Client: The target is the Moraxella type IV secretion system putative lipoprotein virB7: MKKLIITASALIALAGCSEKTYTADYLLTDKAKRMEILEACKANKQSTENCTNANTAQAAINRNITAKKNELNHLKYKLLKRQQMNQQFQNSLFKEQGIAQEKELAEKVAKAELALENAKSQ

The starting nanobody is: EVQLVESGGGLVQAGGSLGLSCSASGLILSNSVTGWYRQAPGKQREFVARITSSGITVYADTVKGRFTISRDNAKNTVYLQMNSLKPEDTAVYYCSSFDTVTDDYWGQGTLVTVSS

Co-folded model of the target and the binder:
Amino acid sequence: MKKLIITASALIALAGCSEKTYTADYLLTDKAKRMEILEACKANKQSTENCTNANTAQAAINRNITAKKNELNHLKYKLLKRQQMNQQFQNSLFKEQGIAQEKELAEKVAKAELALENAKSQ
Amino acid sequence: EVQLVESGGGLVQAGGSLGLSCSASGLILSNSVTGWYRQAPGKQREFVARITSSGITVYADTVKGRFTISRDNAKNTVYLQMNSLKPEDTAVYYCSSFDTVTDDYWGQGTLVTVSS
């Protein structure tokens, strides 16, 4: 009985017949398929082309996450500095302008937080 | 060590009210930007409300007119008063605060359940 050798060869041949190639642009939009391919790549169970395309898509997503985090941190910095200025210069002729800017920055921080969470979920 | 501790969560019927508290140690909330966030099961965490060190408040559109954030500087505590509660408000509510760009501090969360 030669059960071990025949079954291994047959499985490899059958699996290879239906492998679809996915573009990086498609994998940007299909998280489930991208994650499936990336996981198979770690196990050496995916084509070189699909692994390259999935990694290219994931790299673009990671750059967008970094961009959203940098924007959030920039807005947090501006909000923290505006608060300090508003507290230090409460009798300024521009106090009302400074308070309006603080409210606007607090709102922008909330929007940037959402943008970062959306980027992380892609 | 910074600690944020939420309290006041529980079970409430739709249309009811509930008040949450966030007490801080190791961080002065009157010098910080402090907010409430919530996460329902299987959903992404979402912003609820924020109060700046100057007392400026910001709310998510889904809670405007129903929720009020406030701060008691003497108690180093931020509050979230929740009125006209809906089943959709069911979530774990987190307090979070920052006084620098690099550090966001988070509480452990308090569960709010709104029954229909």

Consultant: All structures and binding outcomes here are predicted by computation, not measured.

Client: Numbering each chain sequentially, how would Ser54Thr/Thr57Val/Phe98Leu change the binder's engagement?

Consultant: Predicted engagement weakens greatly. In the starting design, our baseline, binder Ser54 hydrogen-bonds to target Glu102, Thr57 grazes target Lys103, and Phe98 rests against target Lys76 and Leu80. The variant has no reliable placement, so its contacts are unknown.

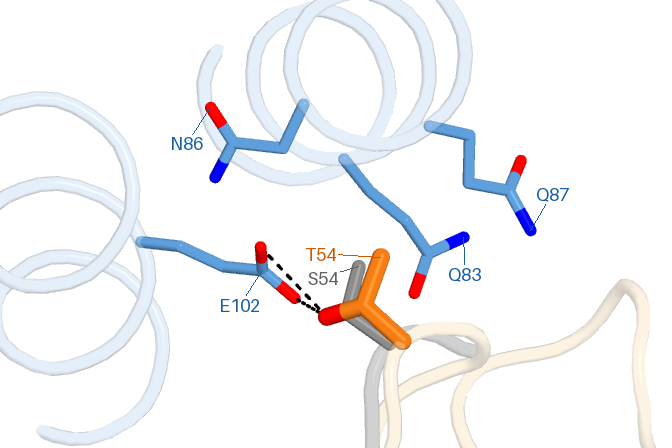
Ser54Thr near target Gln83 and Glu102, with the old side chain gray, the new one orange and target residues blue. Each close-up shows one of several predicted models, with close polar atoms joined by dashes; only those that persist from model to model count as bonds in the text.

Client: Could Ser54Asp/Ile56Val/Phe98Tyr give a tighter hold?

Consultant: No, the modelled hold is far looser, with no dependable arrangement. Binder Ser54 and Ile56 both meet target Glu102 in the baseline. Aspartate might repel that glutamate, though the other edits could also contribute.

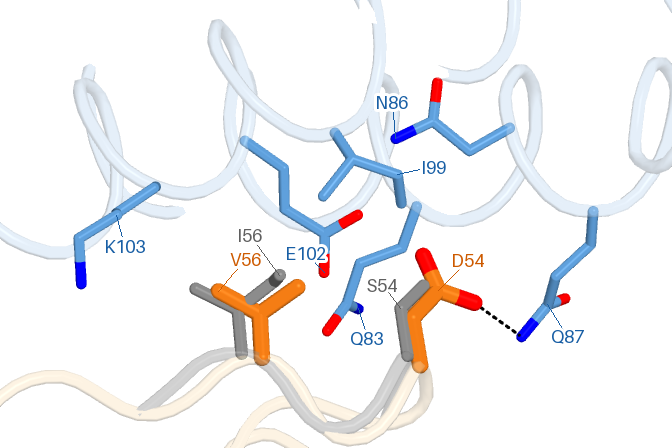
Ser54Asp/Ile56Val near target Gln83, Glu102 and Lys103.

Client: Is Val33His/Ser54His/Thr100Glu predicted to bind more strongly?

Consultant: No, it appears to bind far more weakly, and its position is uncertain. Binder Val33 normally sits against target Leu79, while Thr100 is peripheral. Bulky histidines may fit poorly where Val33 and Ser54 lie.

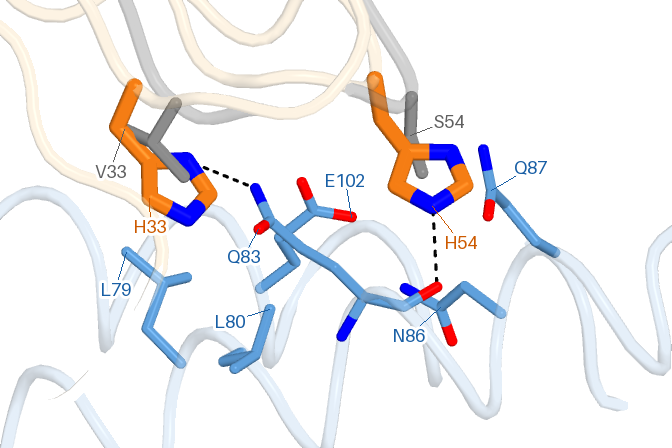
Val33His/Ser54His near target Leu79, Gln83 and Glu102.

Client: How would Ser54Thr/Val58Ala/Asp104Pro change engagement?

Consultant: It weakens sharply in the prediction, leaving no trustworthy complex. Proline cannot reproduce binder Asp104's salt bridge to target Lys76, and alanine offers less surface than Val58 to target Ala106 and Glu107. Either loss could matter.

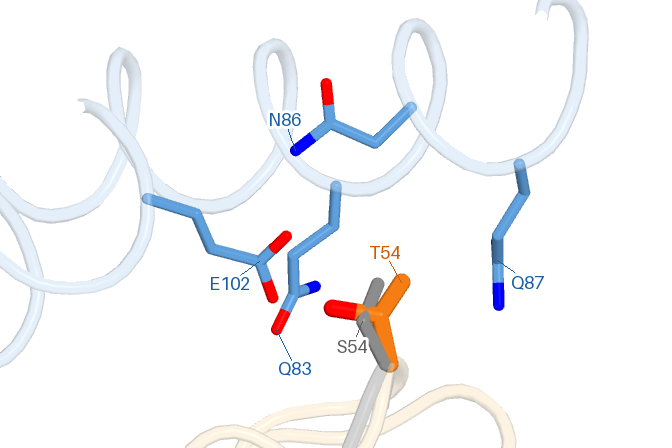
Ser54Thr overlaid on the baseline pose, near target Gln83 and Glu102.

Client: Could Arg50Val/Val58Tyr/Phe98Tyr tighten the hold?

Consultant: No, the expected hold stays similar, so the baseline stands. Binder Arg50's salt bridge to target Glu113 disappears, with valine only brushing target Ala106, and binder Gln44 loses target Glu117. Binder Tyr58 still meets target Glu107, and Tyr98 keeps phenylalanine's partners. The bridge may be dispensable.

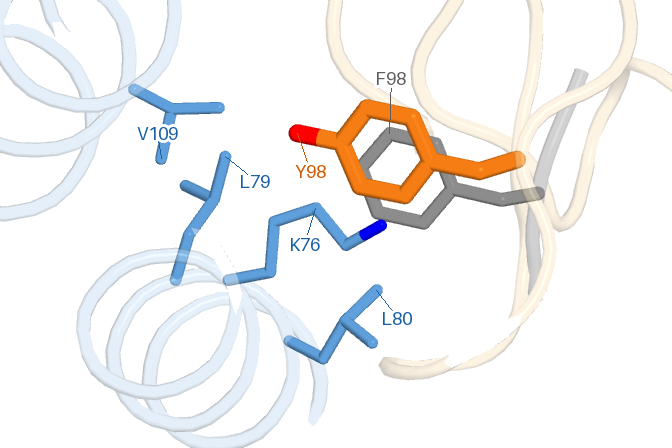
Phe98Tyr near target Lys76, Leu79, Leu80 and Val109.

Client: Is Ser32Asn/Phe98Gly/Asp99Gln predicted to bind more strongly?

Consultant: No, it appears much weaker and cannot be placed reliably. Binder Ser32 and Asp99 hardly reach the target, so I suspect the loss of Phe98's ring against target Lys76 and Leu80, though that edit is not isolated.

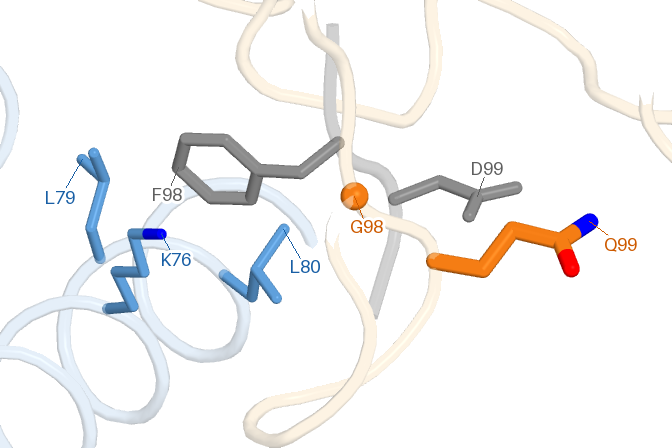
Phe98Gly/Asp99Gln near target Lys76, Leu79 and Leu80.

Client: What would Ser32Ala/Ser53Pro/Val58Ile do to engagement?

Consultant: Computed engagement falls steeply, with no settled orientation. Binder Ser53 hydrogen-bonds to target Gln83 through both backbone and side chain. Proline lacks a hydroxyl and a backbone amide hydrogen, which could disrupt that pairing.

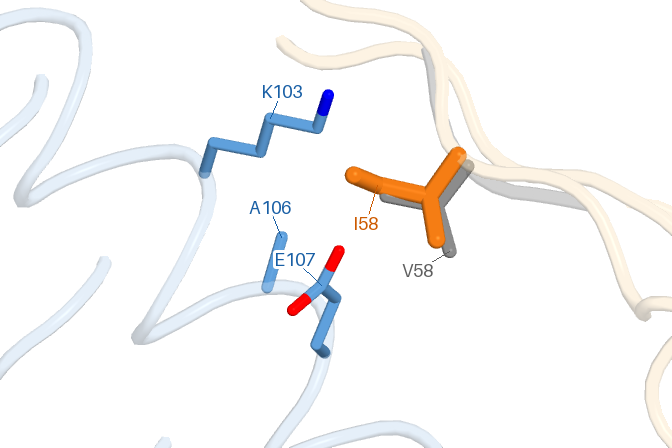
Val58Ile near target Lys103, Ala106 and Glu107.

Client: Could Thr57Ser/Asp99Ala/Val101Asn give a tighter hold?

Consultant: No, the predicted hold is about the same. Binder positions 57 and 99 remain marginal. Val101 lies against target Asn73, Lys76 and Tyr77, with a backbone hydrogen bond to that lysine, whereas asparagine merely skims target Leu80. The contacts don't explain why this costs so little.

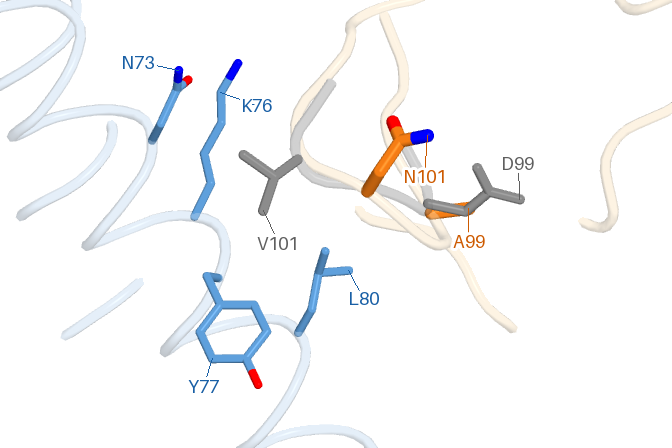
Asp99Ala/Val101Asn near target Asn73, Lys76, Tyr77 and Leu80.

Client: Is Ser53Val/Ser54Glu expected to bind more strongly?

Consultant: No, far more weakly, and its placement is unresolved. Valine removes the hydroxyl that bonds to target Gln83, while glutamate would bring negative charge toward target Glu102. Both are plausible causes.

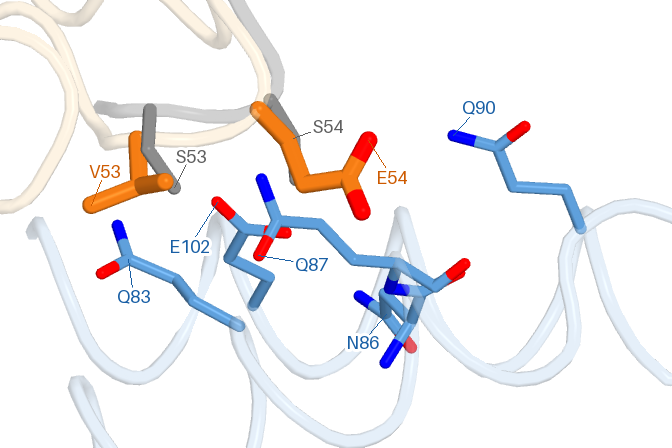
Ser53Val/Ser54Glu near target Gln83, Gln87 and Glu102.

Client: How would Ser54Thr/Ile56Val/Asp99Gln change engagement?

Consultant: Modelled engagement is much weaker, without a credible bound structure. Threonine retains a hydroxyl, valine only trims the side chain facing target Glu102 and Lys103, and binder Asp99 is peripheral. The baseline contacts don't account for so large a drop.

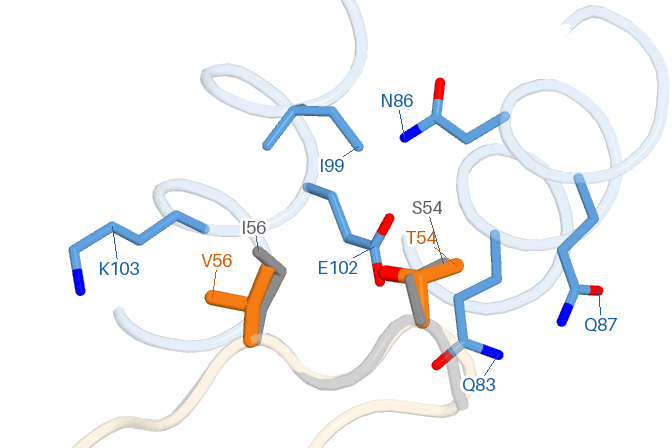
Ser54Thr/Ile56Val overlaid on the baseline pose, near target Gln83, Glu102 and Lys103.

Client: Could Ser54Thr/Asp99Gln/Thr102Glu tighten the hold?

Consultant: Yes, the predicted hold is tighter, and this design becomes the baseline. Binder Thr54 keeps the hydrogen bond to target Glu102 and now nestles against it and target Gln83. Binder Gln99 stays marginal, and binder position 102 has no lasting contact before or after. Threonine's extra methyl may help, but Ser54Thr also appears in much poorer designs, so any benefit seems to depend on the accompanying edits.

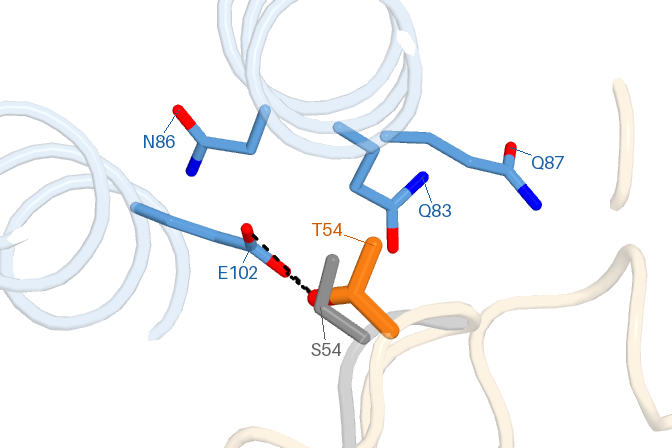
Ser54Thr near target Gln83, Asn86, Gln87 and Glu102.

Client: Is Thr54Ser/Thr57Gln/Val58Tyr predicted to bind more strongly than this baseline?

Consultant: No, it appears weaker and is dropped. Binder Ser54 keeps the hydrogen bond but loses threonine's packing, and Gln57 stays peripheral. Tyr58 trades target Lys103 and Ala106 for Ala110, retaining Glu107. The lost packing may outweigh a new hydrogen bond from binder Gln44 to target Glu117's backbone.

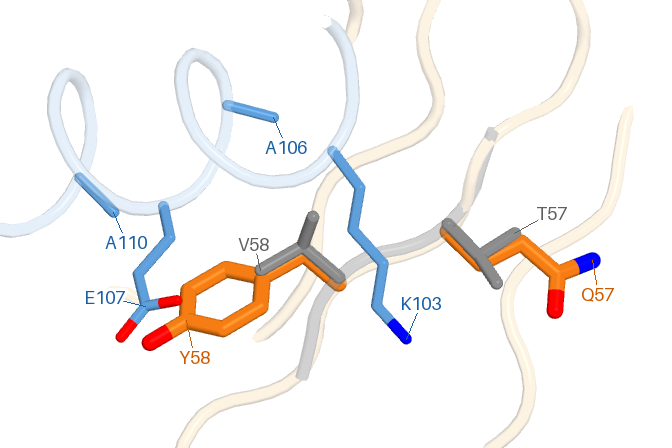
Thr57Gln/Val58Tyr near target Lys103, Ala106, Glu107 and Ala110.

Client: How would Ile56Val/Gln99Val/Thr100Tyr change engagement?

Consultant: Predicted engagement is essentially unchanged, and the baseline stays. Binder Val56 reaches target Glu102 and Lys103 as isoleucine does, while Val99 and Tyr100 only graze target Leu80.

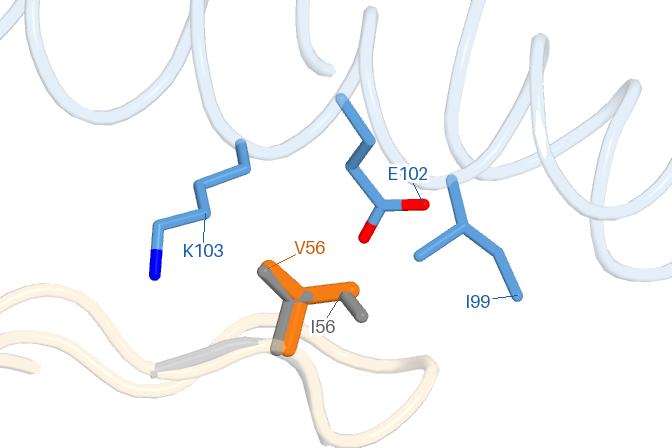
Ile56Val near target Ile99, Glu102 and Lys103.

Client: Could Thr52Tyr/Ile56Val/Thr100Leu give a tighter hold?

Consultant: No, the computed hold is far looser, with no clear binding position. Binder Thr52 fits against target Gln83 and Glu102, hydrogen-bonding to the latter. Tyrosine may be too large there, although it is not tested alone.

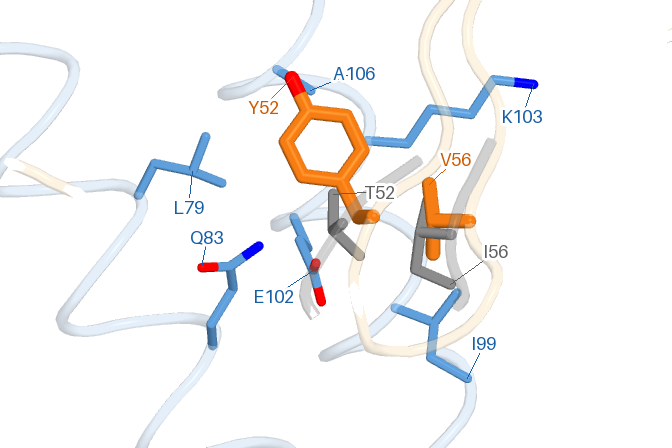
Thr52Tyr/Ile56Val near target Gln83, Glu102 and Lys103.

Client: Is Ile28Thr/Gln99Val/Thr100Lys predicted to bind more strongly?

Consultant: No, it appears comparable. Binder position 28 makes no persistent contact either way, and positions 99 and 100 remain at the fringe near target Leu80, which may explain the indifference.

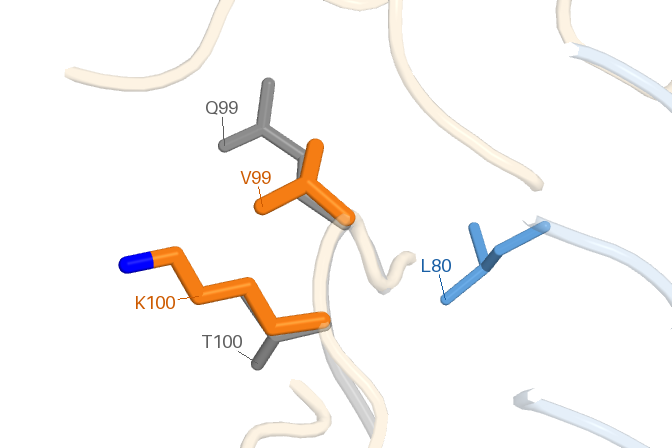
Gln99Val/Thr100Lys near target Leu80.

Client: What would Arg50Phe/Thr100Leu/Asp103Trp do to engagement?

Consultant: Modelled engagement stays about level. Binder Arg50's salt bridge and its hydrogen bond to target Ala106's backbone give way to a ring against target Ala106, Val109 and Ala110. Binder Tyr37 loses its hydrogen bond to target Glu113, Val58 loses target Ala106, and the other edited residues remain marginal. Nonpolar contact may offset the losses.

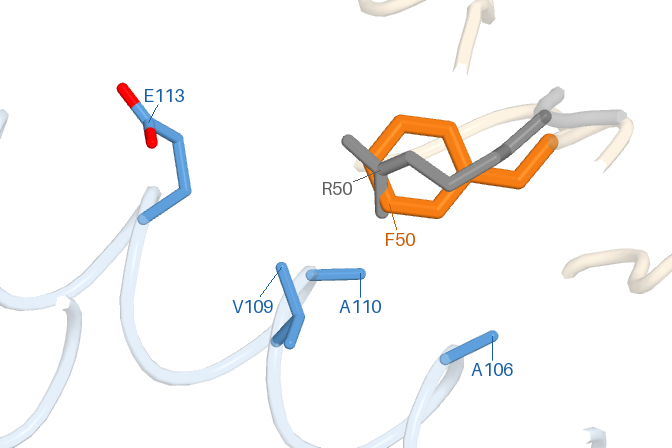
Arg50Phe near target Ala106, Val109, Ala110 and Glu113.

Client: Could Ser32Ala/Thr100Tyr tighten the hold?

Consultant: No, the expected hold is similar. Binder position 32 still has no stable partner, and Tyr100 skims target Lys76 and Leu80 like threonine. Binder Arg45 gains a salt bridge to target Glu117, without evident benefit.

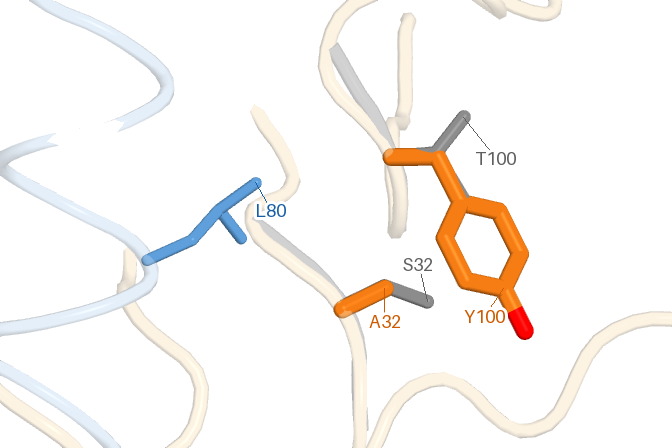
Ser32Ala/Thr100Tyr with target Leu80.

Client: Is Arg50Leu/Thr100Arg predicted to bind more strongly?

Consultant: Yes, it appears stronger and becomes the baseline. Binder Leu50 gives up arginine's polar bonds and lightly touches target Ala106 and Ala110, while Arg100 only brushes target Leu80. Binder Arg45 now leans on target Leu114, and Trp106 on target Glu113, although Tyr37's hydrogen bond and Val58's contact with target Ala106 go. Leucine may let the framework settle differently, but neither edit is isolated.

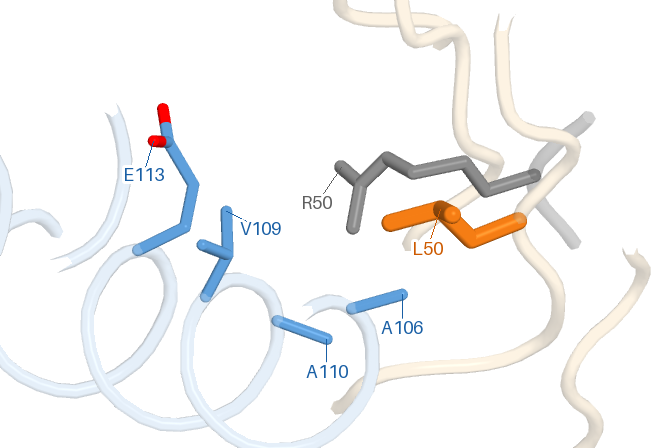
Arg50Leu near target Ala106, Val109, Ala110 and Glu113.

Client: How would Ile56Val/Thr57Ile/Asp103Pro change engagement?

Consultant: It strengthens predicted engagement, so these edits are kept. Binder Val56 loses target Ile99 but retains its other partners, and Ile57 stays marginal. Pro103 gives up aspartate's backbone hydrogen bond to target Lys76. Next door, the binder's own Glu102 gains a salt bridge to target Lys69, plus a hydrogen bond and packing with target Asn73. Proline may reshape the CDR3 loop to present that glutamate, though the credit cannot be separated.

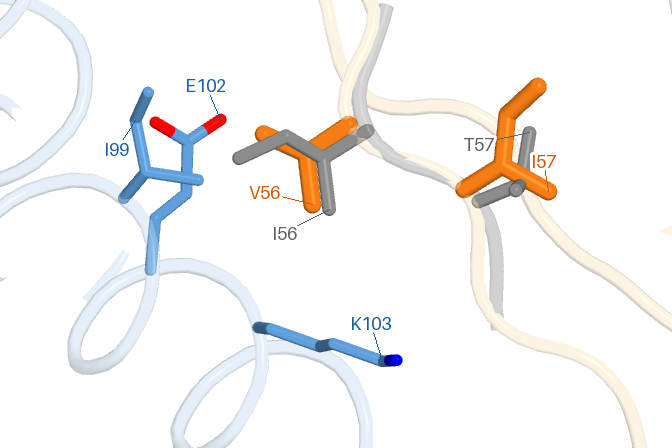
Ile56Val/Thr57Ile near target Ile99, Glu102 and Lys103.

Client: Which design is best overall?

Consultant: That one, which has a confidently modelled interface and is predicted to be far better than the start. It carries Arg50Leu/Ser54Thr/Ile56Val/Thr57Ile/Asp99Gln/Thr100Arg/Thr102Glu/Asp103Pro.

Its sequence is: EVQLVESGGGLVQAGGSLGLSCSASGLILSNSVTGWYRQAPGKQREFVALITSTGVIVYADTVKGRFTISRDNAKNTVYLQMNSLKPEDTAVYYCSSFQRVEPDYWGQGTLVTVSS

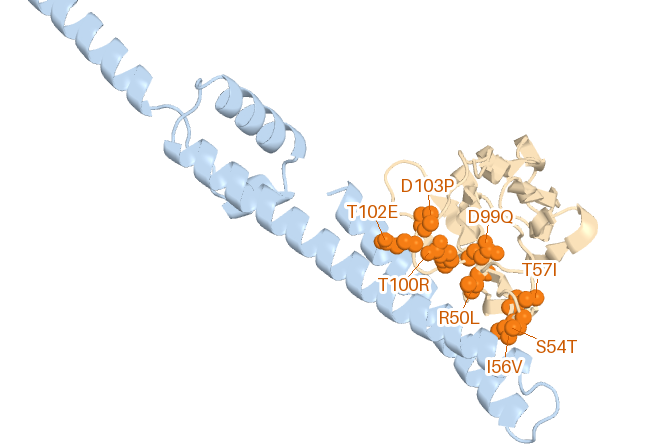
The whole final complex, with the target pale blue, the binder pale orange and side chains that differ from the start as orange spheres.

Client: What does this target want from a binder?

Consultant: The predictions favor small hydroxyl-bearing residues at binder positions 52 to 54 in CDR2, bonding to Gln83 and Glu102 on the target's helices. Nearby, they favor modest nonpolar side chains: Leu50 by target Ala106, valine or isoleucine at 56, and Val58. Binder Val33 covers target Leu79, while framework Tyr37, Gln44, Arg45, Phe47 and Trp106 line the target from Ala110 to Asn118.

In CDR3, they favor an aromatic ring at 98 against target Lys76 and Leu80, and acidic residues at 102 and 104 facing target Lys69 and Lys76, with proline between them. Binder positions 99 and 100 accept varied chemistry, and Val101 seems replaceable despite its contacts.

They disfavor designs with bulk at binder positions 33, 52 or 54, negative charge at 54, or loss of Ser53, the ring at 98 or Asp104. These lessons are inferred from combined edits, and even conservative changes such as Ser54Thr and Ile56Val fare differently in different company.